# Substitutions in a minibinder against a Corynebacterium hydrolase

The target was a metal-dependent hydrolase from Corynebacterium.

Target sequence: MFSLQTWNLWWGGTKVDDGHRKMVDVVNNHGADIICTQECFKDCARAVFAETGYRHAQQDFDCAVSTRFDVDLIDTPTAPFATAAWVQVPTEHQKTRRVLVWSVHLAPWDYGPYAALNGEDPAVINVQPEERQRQEQIAQILELTAQLAEPEEPVIIAGDFNSPGTLDWTQRSDLPDYQWLPTDAPLKAGFTDAFRAIYPDAAAVWGDTWSPIEPLDKEPRDRIDFVFIKNLDVYTALTRGALVVGEEGYAAPELGGTSPAFTPIGSTASLIPDQAGNEYPSDHNIVEVQLMFRD

Starting binder sequence: MTREELREKHKELTFRIADILLDYAENSDEMDDDDREFVEEKLYPAVENGEFIQHDAKIALFYAREYGVDLEGIDQDDVDALFKRRSR

Folding the sequences together gives this model.
Amino acid sequence: MFSLQTWNLWWGGTKVDDGHRKMVDVVNNHGADIICTQECFKDCARAVFAETGYRHAQQDFDCAVSTRFDVDLIDTPTAPFATAAWVQVPTEHQKTRRVLVWSVHLAPWDYGPYAALNGEDPAVINVQPEERQRQEQIAQILELTAQLAEPEEPVIIAGDFNSPGTLDWTQRSDLPDYQWLPTDAPLKAGFTDAFRAIYPDAAAVWGDTWSPIEPLDKEPRDRIDFVFIKNLDVYTALTRGALVVGEEGYAAPELGGTSPAFTPIGSTASLIPDQAGNEYPSDHNIVEVQLMFRD
Amino acid sequence: MTREELREKHKELTFRIADILLDYAENSDEMDDDDREFVEEKLYPAVENGEFIQHDAKIALFYAREYGVDLEGIDQDDVDALFKRRSR
């Protein structure tokens, strides 16, 4: 059994005062065996993972795979939106099994949920240049995966898809019934959405990962950070992040970060980052899973 | 502003930043040789040729900030808007 996280760092921690130290503290106190990061901001993430004793594989600017295990960067034509690596995961009797791990960051704008909440037709949204770009990026990652890994080998595609899950929208009565193609694509390729496999009822457990920075009446709460797995089983899943605090109190986990799925980092946070009191340095929650080999 | 107008504004702004950064890369003695090569051979050609991907705007801003490049009257509110996921 091994743990994996995905975490968008929010411009390498540069949006938050003392962001480097706060990221180091998060990794030291809450880090998984494998951490996929996005918005690494060139060397900002490398410095954090060097300081915390992780080996670090990063293709260019934006996406990295960091781990306490042996890791080999794979050179792929996916910079800057994805980094691929072979991670040698320890097993019984001092053996290892290699896992293909992708850290992905699909095109960040124009954000489809805004158009969907304004009542635009999914067929129109899905053909816009930015939605097509996200679809093309994940299609390339899936095609390369089929070239790199044998059909029975374990694969993880983790990261910021900048698109929600179709199930997450179709199960919630407060959202329009939409199909999100960038996150459907791994499912159609035989991957499992690890978080949603543990929490199959999206109306009961939102699992939202972005963004608590603006109030809910200005910014939706969406699950746009995913861990897709193939040839692995998931044992547990959760999100980690700041408790969002409004002007008069806490934003309760029941807005999608329910108690069983959400674990706060630090004791208090604000809806707007309070630099003196904010111990969590990102506008994205961490997604964390415990994974098992199927044998 | 329409979605198409916003896209064109984002492309224009990204090109202006990349163009300023290219001028710095061509004329600066202080830029790291690997960074200069990346700006001249990869970043600017991608933006100029319309093969722009949205990450290129973040990369251009990173290098401008890293080297303290003056963005020559580009409105900071417009720069900040490049990275908001909102459209109207």
């Amino acid at each position: 059994m091994f743990s994996l996280q995905t975490w968008n760092l929010w411009w390498g921690g540069t949006k938050v005062d003392d962001g480097h130290r706060k990221m180091v503290d998060v990794v030291n106190n809450h880090g998984a065996d494998i951490i996929c990061t996005q918005e690494c901001f060139k060397d900002c993430a490398r410095a954090v993972f060097a300081e915390t004793g992780y080996r670090h594989a990063q293709q260019d600017f934006d996406c990295a795979v960091s781990t306490r295990f042996d890791v080999d960067l794979i050179d792929t034509p996916t910079a800057p939106f994805a980094t691929a690596a072979w991670v040698q995961v320890p097993t019984e009797h001092q053996k290892t099994r290699r896992v293909l791990v992708w850290s992905v960051h699909l095109a960040p704008w124009d954000y489809g949920p805004y158009a969907a909440l304004n009542g635009e037709d999914p067929a129109v949204i899905n053909v816009q240049p930015e939605e097509r770009q996200r679809q093309e990026q994940i299609a390339q990652i899936l095609e390369l995966t089929a070239q790199l890994a044998e059909p029975e080998e374990p694969v993880i595609i983790a990261g910021d898809f900048n698109s929600p899950g179709t199930l997450d929208w179709t199960q919630r009565s407060d959202l329009p019934d939409y199909q999100w193609l960038p996150t459907d694509a791994p499912l159609k390729a035989g991957f499992t959405d690890a978080f949603r496999a543990i929490y199959p009822d999206a109306a009961a457990v939102w699992g939202d990962t972005w963004s608590p920075i603006e109030p809910l009446d200005k910014e939706p709460r969406d699950r746009i950070d995913f861990v897709f797995i193939k040839n692995l089983d998931v044992y547990t899943a959760l999100t980690r992040g700041a408790l969002v605090v409004g002007e008069e109190g806490y934003a309760a986990p029941e807005l999608g970060g329910t108690s069983p799925a959400f674990t706060p980092i630090g004791s208090t946070a604000s809806l707007i980052p309070d630099q003196a009191g904010n111990e969590y340095p990102s506008d994205h929650n961490i997604v964390e899973v415990q994974l098992m080999f199927r044998d | 502003m329409t979605r198409e107008e916003l896209r064109e504004k984002h492309k224009e702004l990204t090109f202006r930043i990349a163009d300023i950064l290219l001028d710095y890369a061509e004329n600066s003695d202080e830029m790291d040789d690997d960074d200069r090569e990346f700006v001249e051979e990869k970043l600017y050609p991608a933006v100029e040729n319309g093969e722009f991907i949205q990450h290129d705007a973040k990369i251009a801003l990173f290098y401008a900030r890293e080297y303290g490049v003056d963005l020559e009257g580009i409105d900071q509110d417009d720069v900040d808007a490049l990275f908001k996921r909102r459209s109207r």

All structures and effects on binding came from a model's predictions, and none was measured.

## 1. F38H

Binder F38, in helix 2, only grazed target D60. Histidine left predicted binding essentially unchanged and was not kept. H38 hydrogen-bonded to D60, but binder R3 lost its packing against target D110, which may have offset any gain.

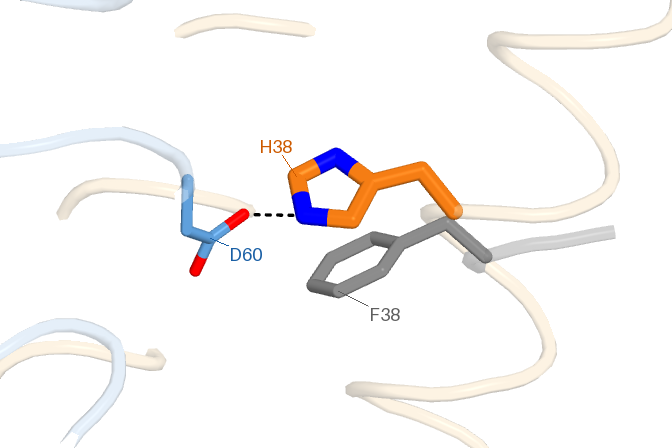
F38H beside target D60, with the old side chain in gray, the new one in orange and the target in blue. Here and below, any dashes link polar atoms that lie close in one sampled model; the discussion ignores those that don't recur across predictions.

## 2. L82M

In helix 4, binder L82 made marginal contact with target W109. The variant performed like the starting design in silico and was set aside. Methionine reached W109 no better than leucine had.

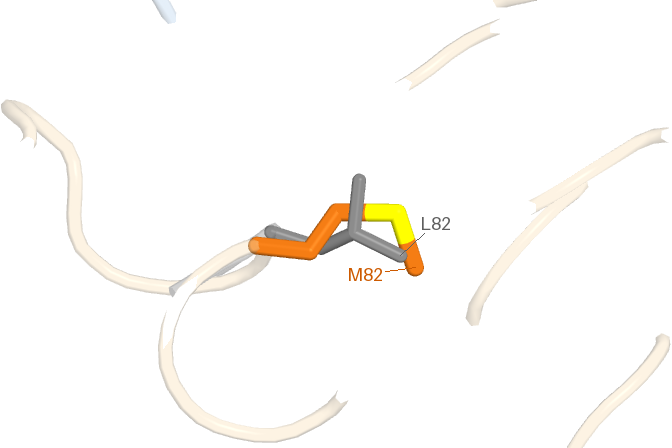
L82M, with no target residue near enough to be drawn.

## 3. R65T

Binder R65, in helix 3, lay against target T14 and hydrogen-bonded to it. The modelled interaction held steady with threonine, so the starting design remained the current lead. T65 had no consistent target partner, suggesting that the arginine's contacts were worth little on balance.

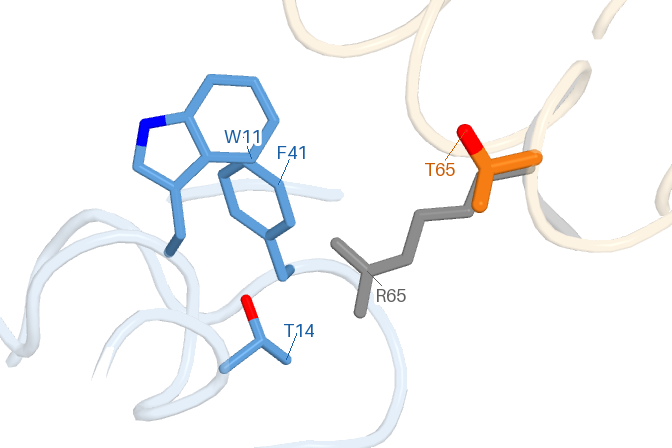
R65T with target W11, T14 and F41.

## 4. R86L

Binder R86, in helix 4, rested on target Y114 and formed a salt bridge with target E219. By the model, the leucine variant was far more likely to bind, and it became the current lead.

The pose shifted, placing L86 against target W109. Binder F62 gained contact with target W11, and binder K58 switched its salt bridge from target E39 to D62, while binder R3 and H55 each lost a polar contact. Leucine plausibly suited the broad indole face, though the benefit may have come from the rearrangement as a whole.

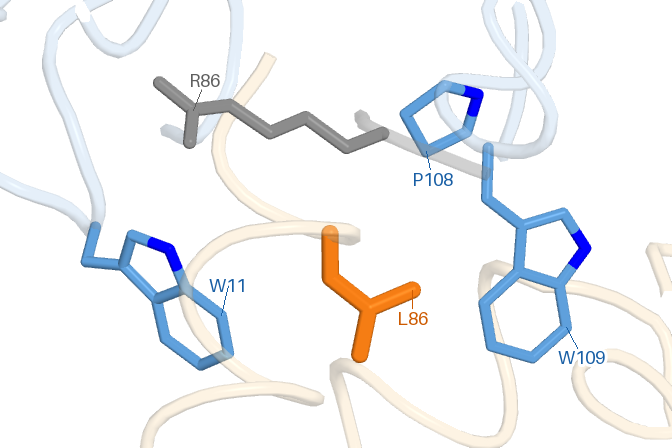
R86L with target W11, P108 and W109, the old binder laid onto the new pose.

## 5. R88N

The binder's terminal R88 lay against target Y111 and W210 and hydrogen-bonded to Y114, while its backbone bonded to target H105 and N162. The substitution was computed to be neutral and was not carried forward. N88 kept those backbone bonds and the W210 contact, and added a bond to the backbone of target P108. The main chain may have mattered more than the side chain here.

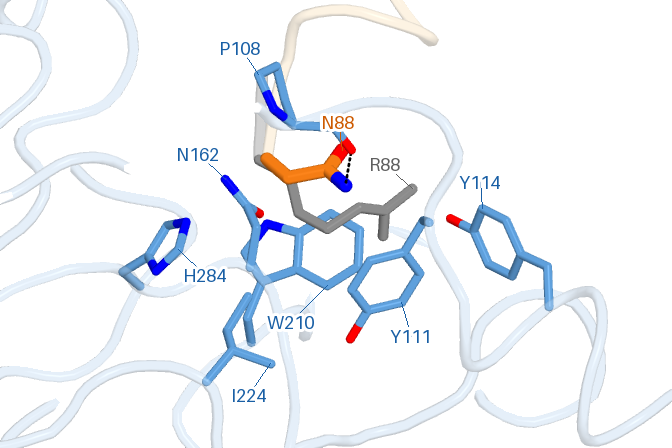
R88N among target P108, Y111, Y114, N162 and W210.

## 6. R7W

In helix 1, binder R7 formed salt bridges with target D110 and E130, hydrogen-bonded to Q128 and lay along P129 and E130. Tryptophan weakened the modelled interaction, so arginine stayed. W7 retained the packing but none of the polar contacts, suggesting that bulk could not replace positive charge at this acidic patch.

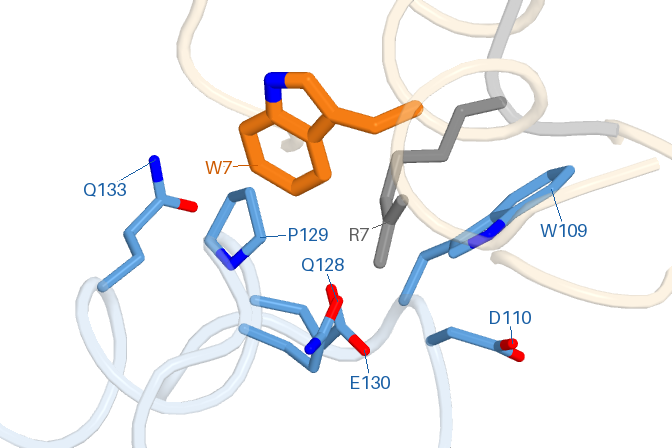
R7W with target D110, Q128, P129 and E130.

## 7. F83K

Binder F83, in helix 4, nestled against target W10, W11 and K15. The variant matched the current lead in silico and was not adopted. K83 only brushed W11 and K15, so the aromatic packing appeared dispensable.

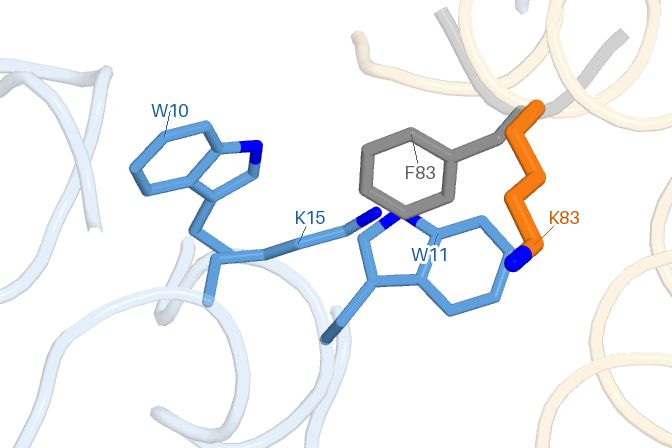
F83K beside target W10, W11 and K15.

## 8. R65A

In the current lead, binder R65 touched target T14, hydrogen-bonded to its side chain and backbone, and sat near the positive charge of target K15. Alanine was computed to be favorable and was carried forward.

A65 made only glancing contact with K15, so relief of charge repulsion was a plausible reason. Threonine had also removed the charge, without benefit, but that was before the pose shifted, when no close approach to K15 was evident.

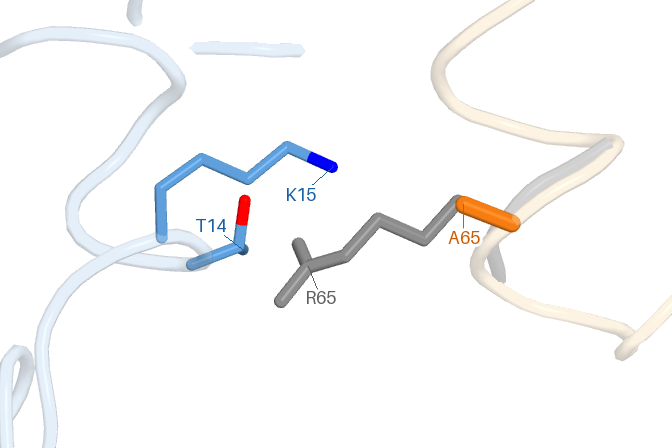
R65A with target T14 and K15.

## 9. F52N

Binder F52, in the loop before helix 3, had no consistent contact with the target. The asparagine variant outperformed the current lead in silico and replaced it.

N52 settled against target P80. Binder Q54 gained a hydrogen bond to target Q133, and binder Y63 and E66 reached target K42. A smaller, polar loop residue may have let helix 3 seat better.

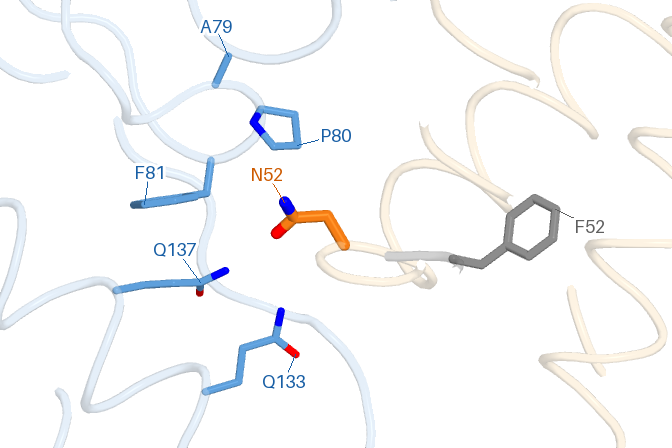
F52N near target A79, P80, F81 and Q133, the old binder laid onto the new pose.

## 10. Q54N

Binder Q54, in helix 3, lay across target A107, P108 and W109, hydrogen-bonding to Q133 and the W109 backbone. Shortening it made no appreciable difference to predicted binding, and glutamine was retained. N54 kept the P108 contact and the backbone bond, which may have been the essential part.

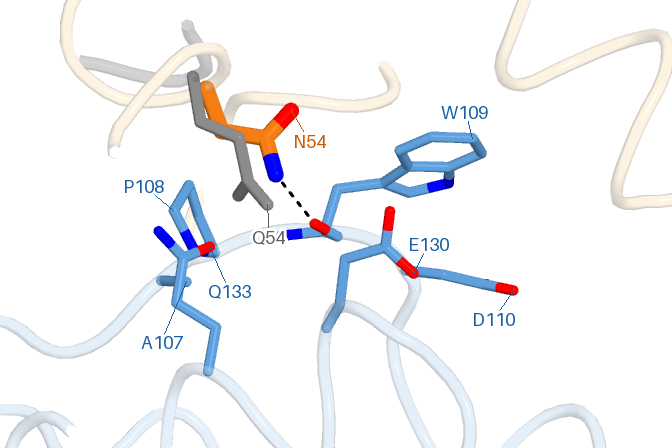
Q54N with target A107, P108, W109 and Q133.

## 11. D56M/F83E

Binder D56, in helix 3, lacked a stable target partner, while binder F83 leaned on target W11 and K15. Together the substitutions were expected to enhance affinity, and both entered the current lead.

M56 gave target P80 a nonpolar neighbor, and E83 formed a salt bridge with K15 while staying against W11. Either could explain the gain, since neither was tested alone.

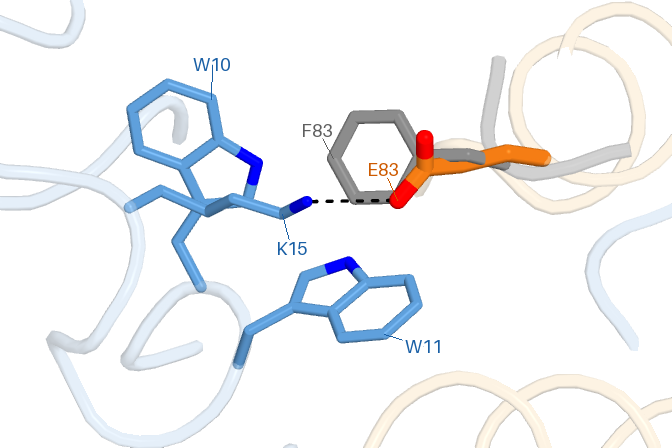
F83E beside target W10, W11 and K15.

## 12. I59S

In helix 3, binder I59 sat against target F61. By the model, the serine variant was about as likely to bind, and it was not kept. S59 still touched F61, suggesting that this contact did not require a large hydrophobic group.

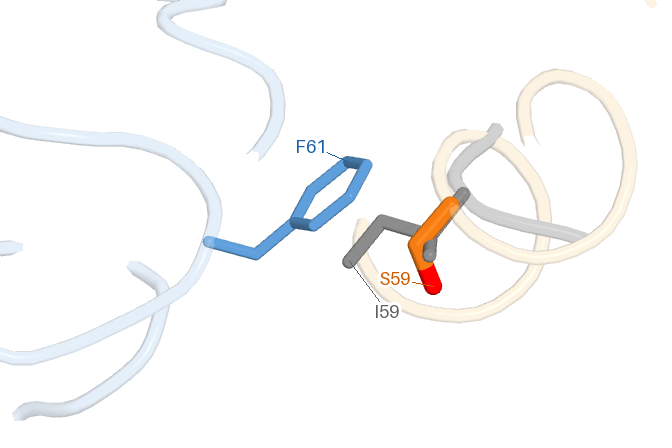
I59S next to target F61.

## 13. R7L

Binder R7 now rested on target P129 and formed a salt bridge with E130. Leucine was computed to be unfavorable and was dropped. L7 touched target W109 instead, giving up both earlier contacts. As with tryptophan, the missing charge pair was the likely cost.

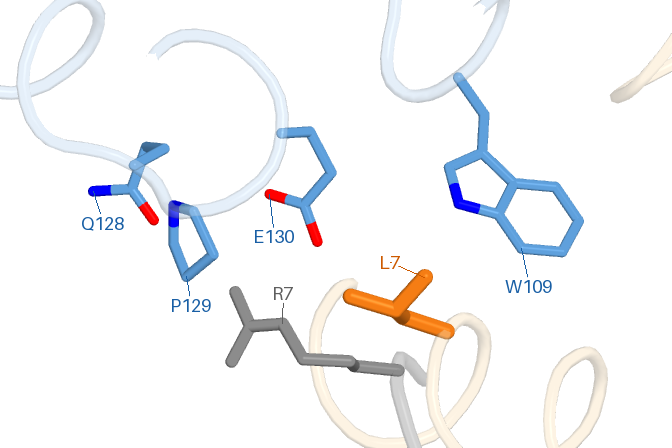
R7L with target W109, Q128, P129 and E130.

## 14. D32E

Binder D32, in a loop, lay just within reach of target K42. Glutamate left the modelled interaction much as it was, and the current lead stood. Despite its extra length, E32 found no lasting target contact.

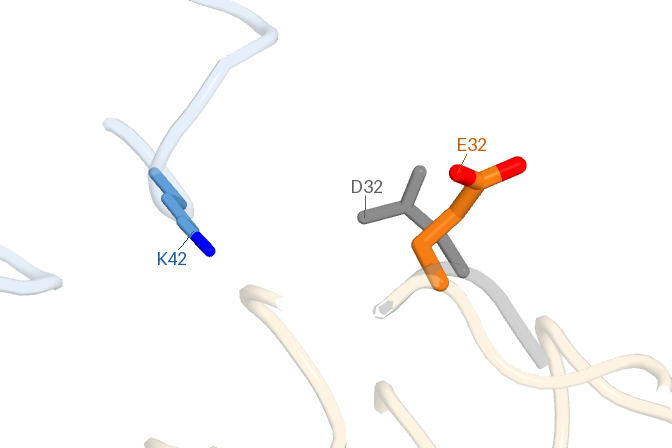
D32E near target K42.

## 15. D34Y

Binder D34, in helix 2, made no regular contact with the target. Tyrosine was expected to leave affinity about the same and was not adopted. Y34 lay against target K42, which also gained a salt bridge from binder D32. The contacts did not explain why these additions brought no benefit.

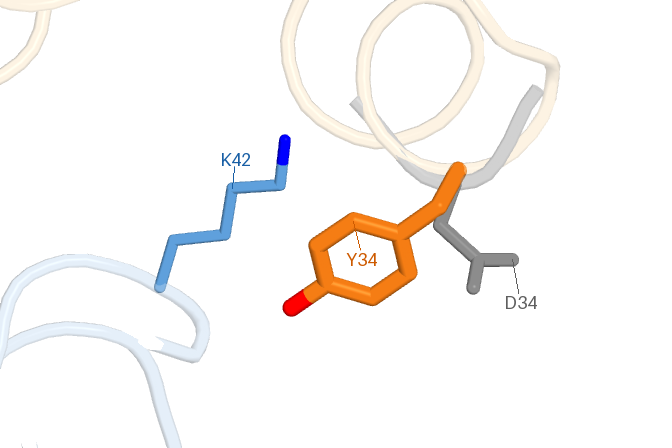
D34Y near target K42.

## The resulting design and what the predictions favored

The best design carried F52N/D56M/R65A/F83E/R86L. It far outperformed the starting design in silico, and its interface was predicted with confidence.

Final binder sequence: MTREELREKHKELTFRIADILLDYAENSDEMDDDDREFVEEKLYPAVENGENIQHMAKIALFYAAEYGVDLEGIDQDDVDALEKRLSR

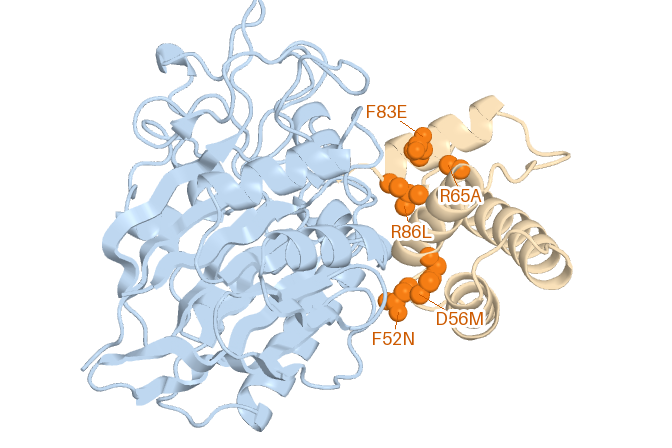
The final complex, with the target in pale blue, the binder in pale orange and side chains differing from the start as orange spheres.

The predictions favored nonpolar contact with the target's aromatic and proline surfaces. Leucine at binder position 86, against target W109, gave the largest gain. Near target P80, the model preferred a small polar asparagine at binder 52. Methionine at 56 was favored jointly with glutamate at 83, opposite target K15.

Binder helix 3 carried much of the modelled interface: Q54 and H55 bonded to the target backbone, K58 paired with target E39, and F62 lay among target W11, F41 and F61. Of these, only position 54 was varied, and either amide served. The backbone of binder residue 88 supplied further hydrogen bonds with either side chain tested.

The predictions also favored a positive arginine at binder position 7, facing target E130, and a small neutral residue at 65 in the final pose. They argued against trading the position 7 salt bridge for hydrophobic bulk or keeping binder R65 beside target K15, and gave no reward for the extra contacts made by binder Y34 or H38.